The surface this antibody Fv covers on its target, an addiction module toxin of the RelE/StbE family, is mostly helical, with a short stretch of loop. Charged side chains dominate it, interspersed with aromatic rings.

Target: MRIITRGSLRDFWEKHPDAEQELKYWYEKMKRSEYQTANEVVVDNPRTDTVGNNRIVFNICRNRYRLIALFRSRLQRVYIRFIGTHKEYDRITDIRNI

Starting design: VH: QVQLVQSGAEVKKPGASVKVSCKASGYTFTDYYMHWVRQAPGQGLEWMGYINPKSGYTNYHQNFKDRVTMTRDTSISTAYMELSRLRSDDTAVYYCARALFKFLRLGDFDPWGQGTTVTVSS VL: DIVMSQSPSSLSASVGDRVTITCKSSQSLYDDVFLRNSLAWYQQKPGKSPKLLIYWASTRASGVPDRFSGSGSGTDFTLTISSLQPEDFATYYCQQDEDGITFGQGTKLEIK

Modelled complex:
């Protein structure tokens, strides 16, 4: 799947170097996968939650960070909607539309 | 010590199916992706797809998506590749090949199985 | 699919020769996240399965002799055998993993 955008990953790990390796692994796995449904994503990726509207939350570095991705399976694209600390994540008011 | 041992040679008629097994030993089977690659007589290598043995997630090359099924049985550390609606041009040696690194789908393969010859003829 | 083109298709050489095999891809294999090229080289002897020689364009796999080296970046890659040994007569394949997985058509190295 194509990731939109890789720049968001780089911007985050430049500020949080402890996330770099695990975000690079996340990128690698999404890039080389062709998920057709949200269930495929959840089954193939432990420590994820569905939050509706094709959005999936990934736990990064155990529980330090959250990544929210929008999966557009017909386009084979993954849009990064949010990367942040769990505190920043907890302040999201409408997660299904981020 | 890390080994991939495949099932024996098969002769099939057009329209049949074949299921090749690949038994892994010497490592934690669910930690490494398994790929399948074939080689027609006198030809190069053709990647068919992979399975994540932990989750069962599969991804197939577009040329095989409608005919191939990759599965695994984690209780016996064995991967399977089934190809249906066989044609004469499916005559090839079929290899299983393990991803080099844990938990990564990367296409660096070590080790390979010994290969399974499948012959499709009338 | 990314097309992988090897050159030459075959060559004859003597023990002790320096051998160069090239591989060209239809698209760049450079990954700007990992800062590496997604290219591998394999050796295959008749009747045997392939053996990984080089991954990430230039990293030797475990147990591969120092006479094997890989180089190149982007679309142009080279496998070099610095001093050919009797056991090196085989077919060599390049393989990309940037977008899907595809192999070159192979280069057959024969004894002269």
């Amino acid at each position: 799947m194509r990731i939109i955008t890789r720049g968001s990953l780089r911007d985050f790990w430049e500020k949080h170097p402890d996330a770099e390796q695990e975000l690079k692994y996340w990128y690698e796995k999404m890039k080389r996968s062709e998920y057709q449904t949200a269930n495929e994503v959840v089954v193939d990726n432990p420590r994820t939650d569905t939050v509706g509207n094709n959005r999936i939350v990934f736990n990064i570095c155990r529980n330090r960070y959250r990544l929210i991705a929008l999966f557009r399976s017909r386009l084979q694209r993954v849009y990064i909607r949010f990367i942040g600390t769990h505190k920043e994540y907890d302040r999201i008011t409408d997660i299904r539309n981020i | 010590q890390v080994q991939l041992v495949q099932s024996g040679a098969e002769v099939k008629k057009p329209g049949a199916s074949v299921k090749v097994s690949c038994k892994a030993s010497g490592y934690t089977f669910t930690d490494y992706y398994m790929h399948w690659v074939r080689q027609a007589p006198g030809q190069g290598l053709e990647w068919m797809g992979y399975i994540n043995p932990k989750s069962g997630y599969t991804n197939y090359h577009q040329n095989f998506k409608d005919r191939v099924t990759m599965t695994r049985d984690t209780s016996i550390s064995t991967a399977y590749m089934e190809l249906s609606r066989l044609r004469s041009d499916d005559t090839a040696v079929y290899y299983c090949a393990r991803a080099l690194f844990k938990f990564l789908r990367l296409g660096d393969f070590d080790p390979w199985g010994q290969g399974t010859t499948v012959t499709v003829s009338s | 699919d990314i097309v992988m083109s090897q050159s030459p298709s075959s060559l004859s050489a003597s023990v002790g020769d320096r051998v160069t095999i090239t591989c060209k891809s239809s698209q760049s294999l450079y990954d700007d996240v990992f800062l590496r090229n997604s290219l591998a080289w394999y050796q295959q002897k008749p009747g045997k399965s392939p053996k990984l020689l080089i991954y990430w364009a230039s990293t030797r796999a475990s147990g591969v002799p120092d006479r094997f080296s890989g180089s190149g970046s982007g679309t142009d890659f080279t496998l070099t055998i610095s001093s050919l040994q009797p056991e090196d007569f085989a077919t060599y394949y390049c393989q990309q993993d940037e977008d899907g997985i595809t192999f070159g058509q192979g280069t057959k190295l024969e004894i002269k």

All structures here are computed, and each verdict on binding comes from those modelled interfaces rather than from measurement. H: and L: mark the binder's heavy and light chains, and unprefixed residues belong to the target. Numbering is sequential along each chain. Every mutant is built on and compared with the working design, the best so far.

Problem: What happens with L:Asp31 to Tyr and L:Val33 to Phe in CDR-L1, plus L:Asp97 to Glu in CDR-L3?

Solution: The mutant badly underperforms in silico and is set aside. Originally, L:Asp31 forms a salt bridge with Lys31, L:Asp97 forms another with Arg32, and L:Val33 rests against Arg6 and Tyr27. The mutant cannot be placed reliably, so lost charge and added bulk are only suspected causes.

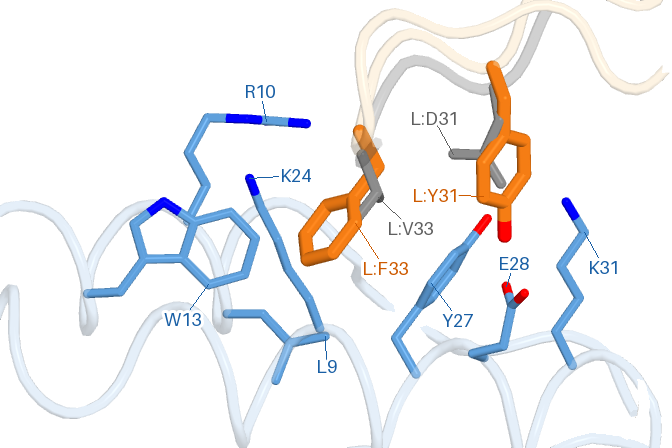
L:Val33 to Phe and L:Asp31 to Tyr are overlaid on the earlier pose near Trp13, Tyr27 and Lys31, with old side chains gray, new ones orange and target residues blue. These views use one predicted model apiece and draw its polar contacts as dashes; some don't hold up in repeat predictions, and the text doesn't count them.

Problem: What about H:Arg105 to Tyr in CDR-H3, with L:Val33 to Ile and L:Phe34 to Leu in CDR-L1?

Solution: These edits are predicted to boost binding, and the mutant becomes the working design. H:Arg105 holds a positive charge beside Arg32, whereas tyrosine keeps the contact, probably relieves repulsion, and hydrogen-bonds to that residue's backbone. The larger L:Ile33 reaches Trp13 as well as Arg6 and Tyr27, while L:Leu34 retains Lys24, Tyr27 and Glu28. Nearby, L:Asp31 gains a salt bridge to Arg6. No single edit can claim the credit.

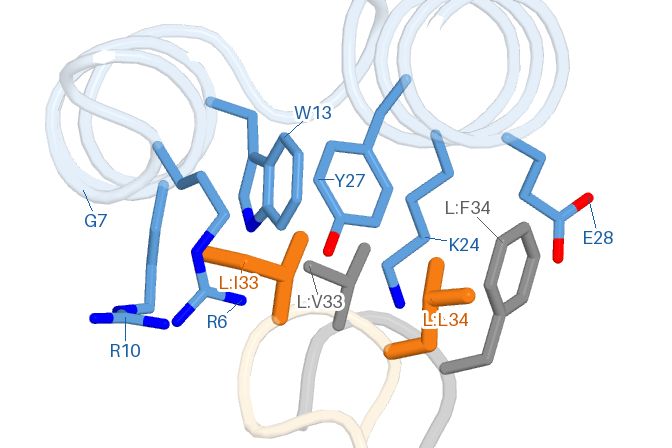
L:Val33 to Ile and L:Phe34 to Leu appear with Arg6, Trp13, Lys24 and Tyr27.

Problem: How does CDR-L1 respond to L:Asp31 to Glu, L:Ile33 to Val and L:Leu34 to Asp?

Solution: Predicted binding diminishes sharply, so the working design stands. No dependable pose emerges, but aspartate would bring a negative charge where L:Leu34 lies against Tyr27 and Glu28, plausibly trading nonpolar contact for repulsion.

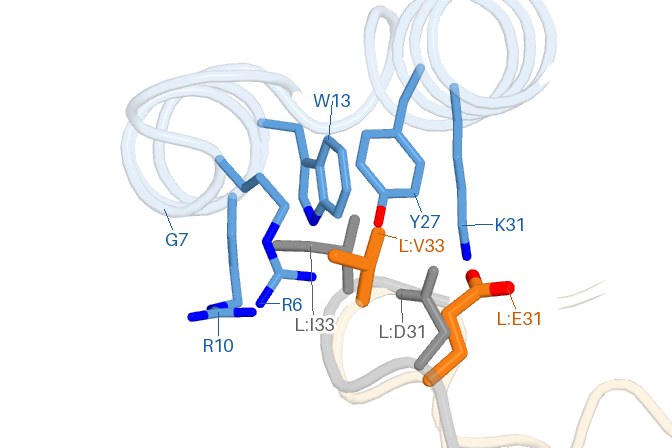
L:Ile33 to Val and L:Asp31 to Glu are overlaid on the earlier pose beside Arg6, Tyr27 and Lys31.

Problem: Suppose we add rings, with H:Leu104 to Trp in CDR-H3 alongside L:Asp31 to Phe and L:Asp32 to Trp?

Solution: The set is predicted to destabilize the complex severely and is dropped. In the working design, both aspartates pair with Arg6, and H:Leu104 sits against Tyr25 and Glu28. Neutral rings cannot supply those salt bridges, though where they settle is uncertain.

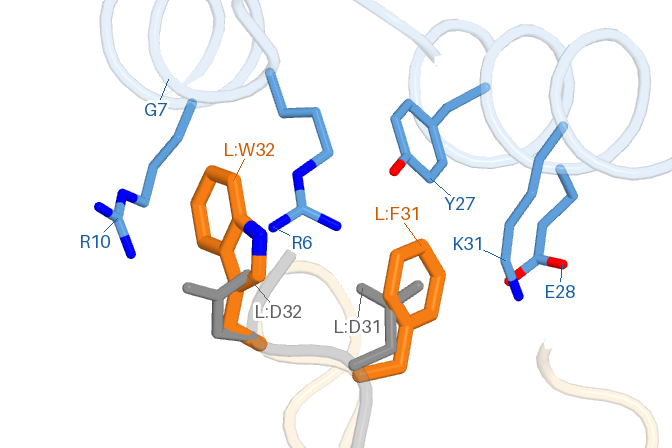
L:Asp31 to Phe and L:Asp32 to Trp are shown with Arg6, Arg10 and Lys31.

Problem: What follows from H:Phe103 to Tyr and H:Leu106 to Lys in CDR-H3, with L:Ile33 to Asn?

Solution: In silico, this mutant underperforms by a wide margin and is not kept. The original residues lean on Tyr25, Arg32 and the Trp13 and Tyr27 patch, respectively. Without a trustworthy pose, we can only infer that lysine repels Arg32 and polar asparagine suits the rings poorly.

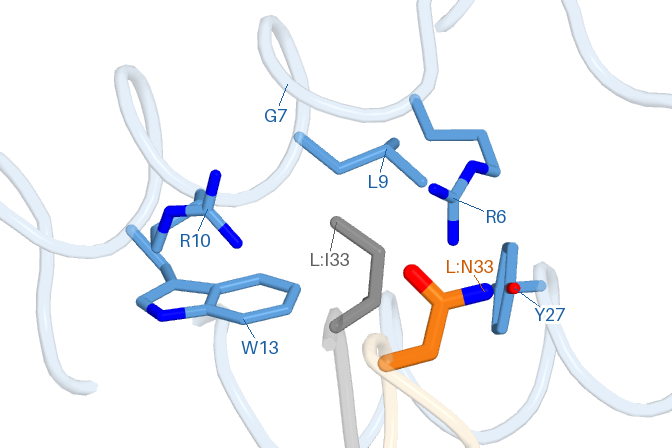
L:Ile33 to Asn is overlaid on the earlier pose near Arg6, Trp13 and Tyr27.

Problem: How do H:Asn52 to Asp and H:Asn59 to Arg in CDR-H2 fare with L:Arg36 to Gly in CDR-L1?

Solution: They are predicted to diminish binding greatly and are discarded. H:Arg59 gains a salt bridge to Glu34, but glycine erases the one between L:Arg36 and Glu28. Where H:Asn52 hydrogen-bonds to Asp44, aspartate sets acid against acid. The costs apparently outweigh the gain.

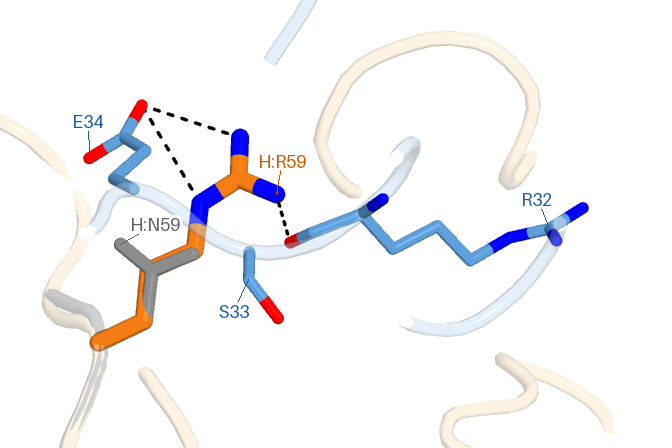
H:Asn59 to Arg appears beside Arg32, Ser33 and Glu34.

Problem: What comes of H:Tyr33 to Asn in CDR-H1, H:Tyr57 to Asn in CDR-H2 and H:Leu104 to Phe?

Solution: The modelled complex is strongly destabilized, and nothing carries forward. H:Tyr57 normally lies against Tyr35 and Asp44 and bonds to the Glu34 backbone, while H:Tyr33 only grazes the target. Neither asparagine holds a lasting contact, and H:Tyr50, H:Asn52 and H:Ser55 lose their hydrogen bonds. H:Phe104 reaches Lys29 and Arg32, seemingly too little to compensate.

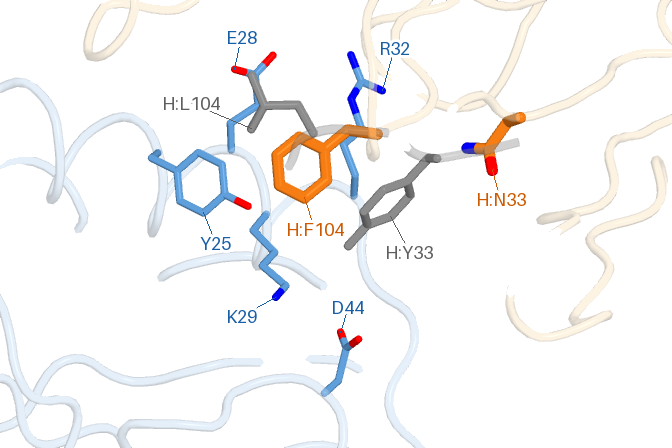
H:Leu104 to Phe and H:Tyr33 to Asn are drawn with Tyr25, Lys29, Arg32 and Asp44.

Problem: What would you expect from H:Asn52 to Lys, L:Asp31 to Trp and L:Asp97 to Tyr?

Solution: This mutant underperforms heavily in silico and is left behind. Lysine might seem a natural partner for Asp44, but the model offers no reliable arrangement to check. The light-chain edits remove acids that pair with Arg6, Lys31 and Arg32, a likely cost.

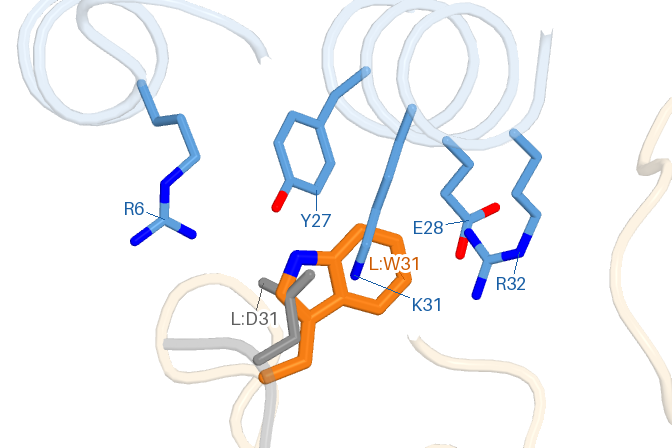
L:Asp31 to Trp is overlaid on the earlier pose near Arg6, Tyr27 and Lys31.

Problem: Where do H:Tyr50 to Pro and H:Tyr57 to Ser in CDR-H2 lead, together with H:Leu104 to Phe?

Solution: Binding is predicted to diminish steeply, leaving the working design in place. Proline loses the hydrogen bond from H:Tyr50 to the Arg32 backbone, and H:Ser57 bonds to Glu40 instead of covering Tyr35 and Asp44. The binder shifts, and H:Asn52 and H:Ser55 release Asp44, suggesting that the tyrosines help seat this loop.

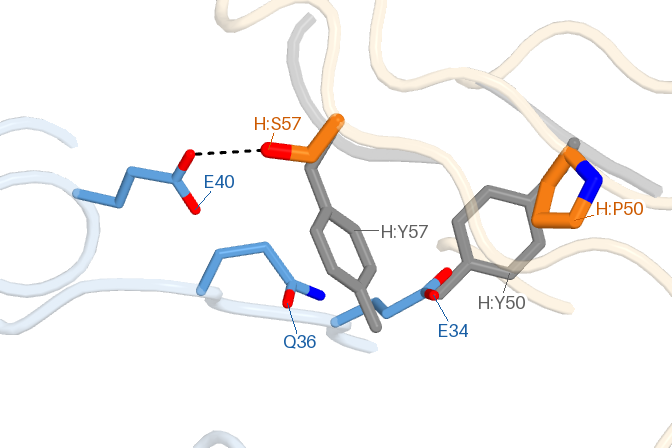
H:Tyr57 to Ser and H:Tyr50 to Pro appear near Glu34 and Glu40, with the old binder overlaid on the new pose.

Problem: What is the effect of H:Asn59 to Glu, with L:Arg36 to Tyr and L:Ser38 to Gly in CDR-L1?

Solution: A large predicted destabilization rules this mutant out. H:Glu59 swaps a backbone bond at Arg32 for one at Glu34, but approaches that residue's negative charge. L:Tyr36 offers Glu28 a hydrogen bond in place of a salt bridge. Glycine gives up a faint contact with Arg32, and H:Tyr50 loses its bond there. Poorer charge matching may contribute.

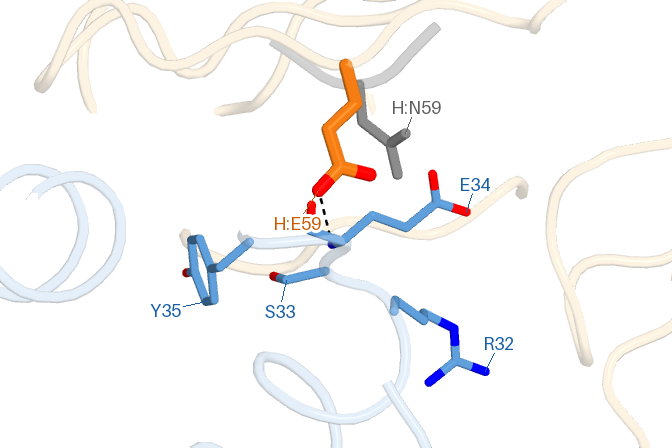
H:Asn59 to Glu is shown with Arg32, Ser33 and Glu34.

Problem: How about H:Asn52 to Phe, H:Leu106 to Ile and L:Ile33 to Gln?

Solution: The combination greatly underperforms in silico and is not adopted. Its pose is unresolved, but phenylalanine cannot reproduce the hydrogen bond to Asp44, and glutamine puts a polar group where L:Ile33 meets aromatic rings. Whether the different branching of H:Ile106 matters beside Arg32 is unknown.

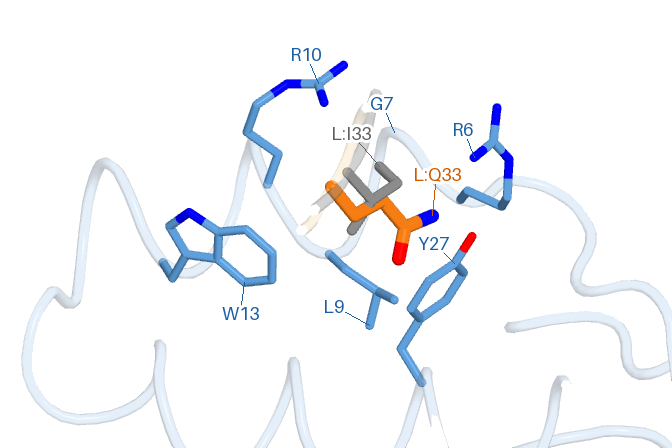
L:Ile33 to Gln is overlaid on the earlier pose beside Arg6, Trp13 and Tyr27.

Problem: What if we combine H:Ser55 to Asp in CDR-H2 with H:Asn59 to Tyr and H:Leu104 to Ile?

Solution: Computed binding is much diminished, and the edits are dropped. H:Ser55 ordinarily hydrogen-bonds to Asp44, which an aspartate would probably repel. The other edits could disturb contacts around Glu34 and Tyr25, although no credible pose confirms either idea.

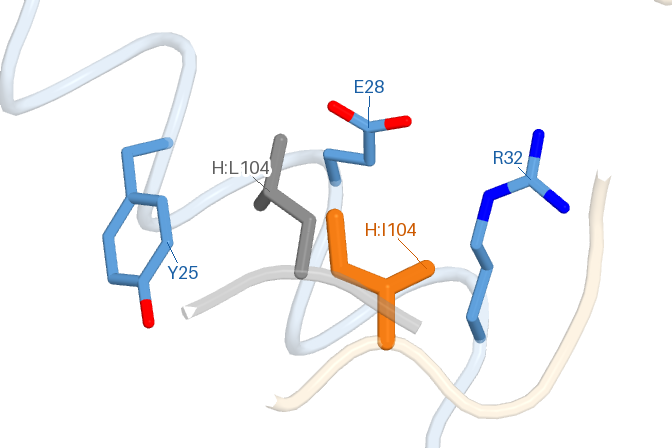
H:Leu104 to Ile appears with Tyr25, Glu28 and Arg32.

Problem: How does a mutant carrying H:Tyr33 to Glu, H:Tyr50 to His and L:Leu34 to Gln compare?

Solution: It is predicted to destabilize the complex substantially, so the working design remains. H:Glu33 gains a salt bridge to Arg32, but H:His50 loses the backbone bond there. L:Gln34 hydrogen-bonds to Glu28 and the Lys24 backbone while leaving Tyr27. Salt bridges from L:Asp31 to Arg6 and L:Arg36 to Glu28 disappear, so new polar contacts seem to come at the expense of established ones.

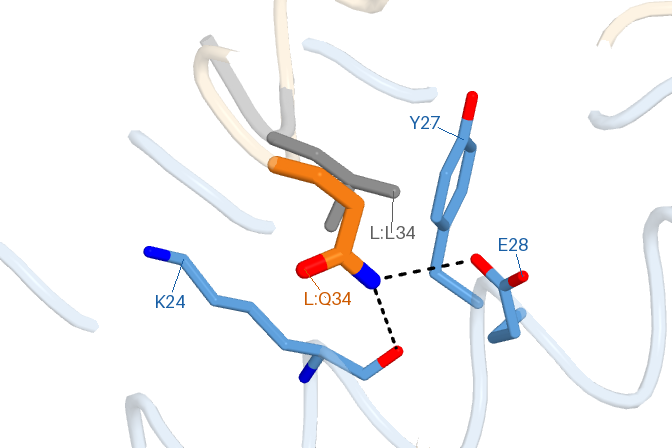
L:Leu34 to Gln is drawn beside Lys24, Tyr27 and Glu28.

Problem: What do H:Ser55 to Tyr, H:Tyr57 to Lys and H:Leu106 to Ala produce?

Solution: The result underperforms severely in silico and is set aside. H:Lys57 pairs with Glu40 but abandons the tyrosine's contacts. H:Tyr55 merely brushes Val43 and Asp44, and the short H:Ala106 hardly reaches Arg32. H:Tyr50, H:Asn52 and H:Asn59 also lose hydrogen bonds, consistent with CDR-H2 coming loose.

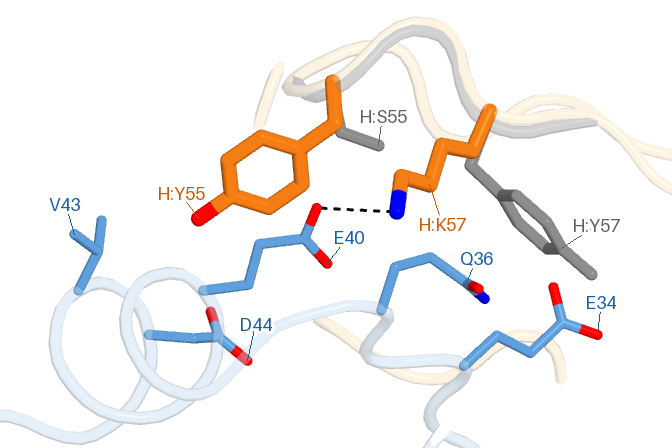
H:Tyr57 to Lys and H:Ser55 to Tyr appear near Glu40, Val43 and Asp44, with the old binder overlaid on the new pose.

Problem: How does CDR-H3 take H:Phe101 to Tyr, H:Tyr105 to Pro and H:Asp108 to Asn?

Solution: This mutant outperforms the working design in silico and replaces it. Proline stays against Arg32 without the tyrosine's hydrogen bond, and H:Leu104 gains contact with Lys29. The other edited positions make no consistent target contact before or after. Contacts alone do not explain the result; the edits may favor a suitable loop shape.

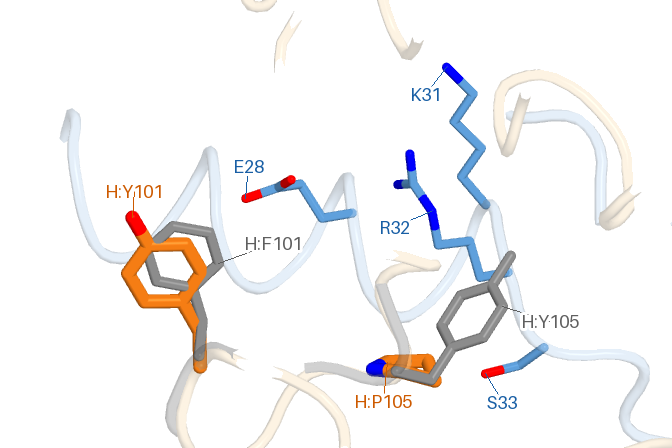
H:Tyr105 to Pro and H:Phe101 to Tyr are shown with Glu28, Lys31 and Arg32.

Problem: What happens with H:Ser55 to Thr, H:Leu104 to Tyr and L:Asp97 to Ser?

Solution: The edits are predicted to diminish binding and are not retained. H:Thr55 keeps the bond to Asp44 but leaves Val43, and H:Tyr104 loses Lys29, which H:Pro105 picks up. L:Ser97 still bonds to Arg32 through its own backbone but cannot form the salt bridge, plausibly part of the cost.

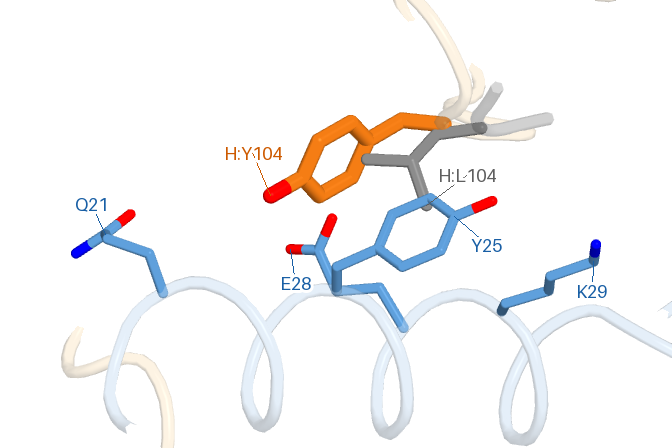
H:Leu104 to Tyr appears beside Tyr25, Glu28 and Lys29.

The best design overall far outperforms the start in silico and has a confidently predicted interface. It carries H:Phe101 to Tyr, H:Arg105 to Pro, H:Asp108 to Asn, L:Val33 to Ile and L:Phe34 to Leu.

Final design: VH: QVQLVQSGAEVKKPGASVKVSCKASGYTFTDYYMHWVRQAPGQGLEWMGYINPKSGYTNYHQNFKDRVTMTRDTSISTAYMELSRLRSDDTAVYYCARALYKFLPLGNFDPWGQGTTVTVSS VL: DIVMSQSPSSLSASVGDRVTITCKSSQSLYDDILLRNSLAWYQQKPGKSPKLLIYWASTRASGVPDRFSGSGSGTDFTLTISSLQPEDFATYYCQQDEDGITFGQGTKLEIK

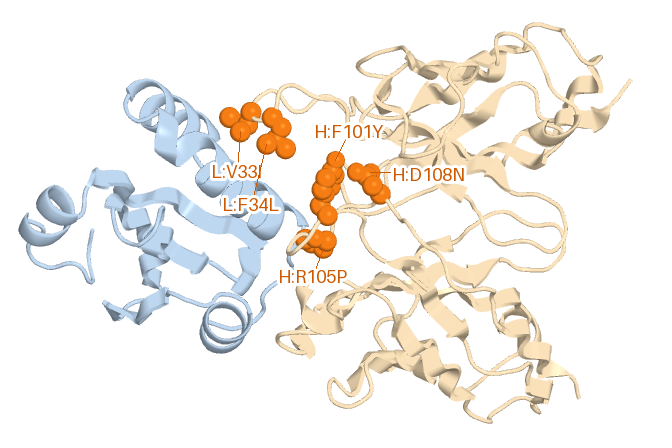
The whole final complex shows the target in pale blue, the binder in pale orange and side chains differing from the start as orange spheres.

What, then, does this target want? Because edits come in groups, preferences at single positions remain inferences. On the light chain, the predictions favor acids at L:Asp31, L:Asp32, L:Asp97 and L:Glu98 facing Arg6, Lys31 and Arg32, with positive L:Arg36 opposite Glu28. Medium aliphatic side chains, L:Ile33 and L:Leu34, suit the patch around Tyr27.

On the heavy chain, they favor neutral hydrogen-bonding groups: compact H:Asn52 and H:Ser55 for Asp44, and H:Tyr50, H:Tyr57 and H:Asn59 for the backbone from Arg32 to Tyr35. Nonpolar H:Leu104, H:Pro105 and H:Leu106 cover the helix from Tyr25 to Arg32. The predictions disfavor adding like charges beside Glu28, Arg32, Glu34 or Asp44, replacing the light-chain acids with rings, making the aliphatic contacts polar, and sacrificing the CDR-H2 hydrogen-bond network for an isolated new salt bridge.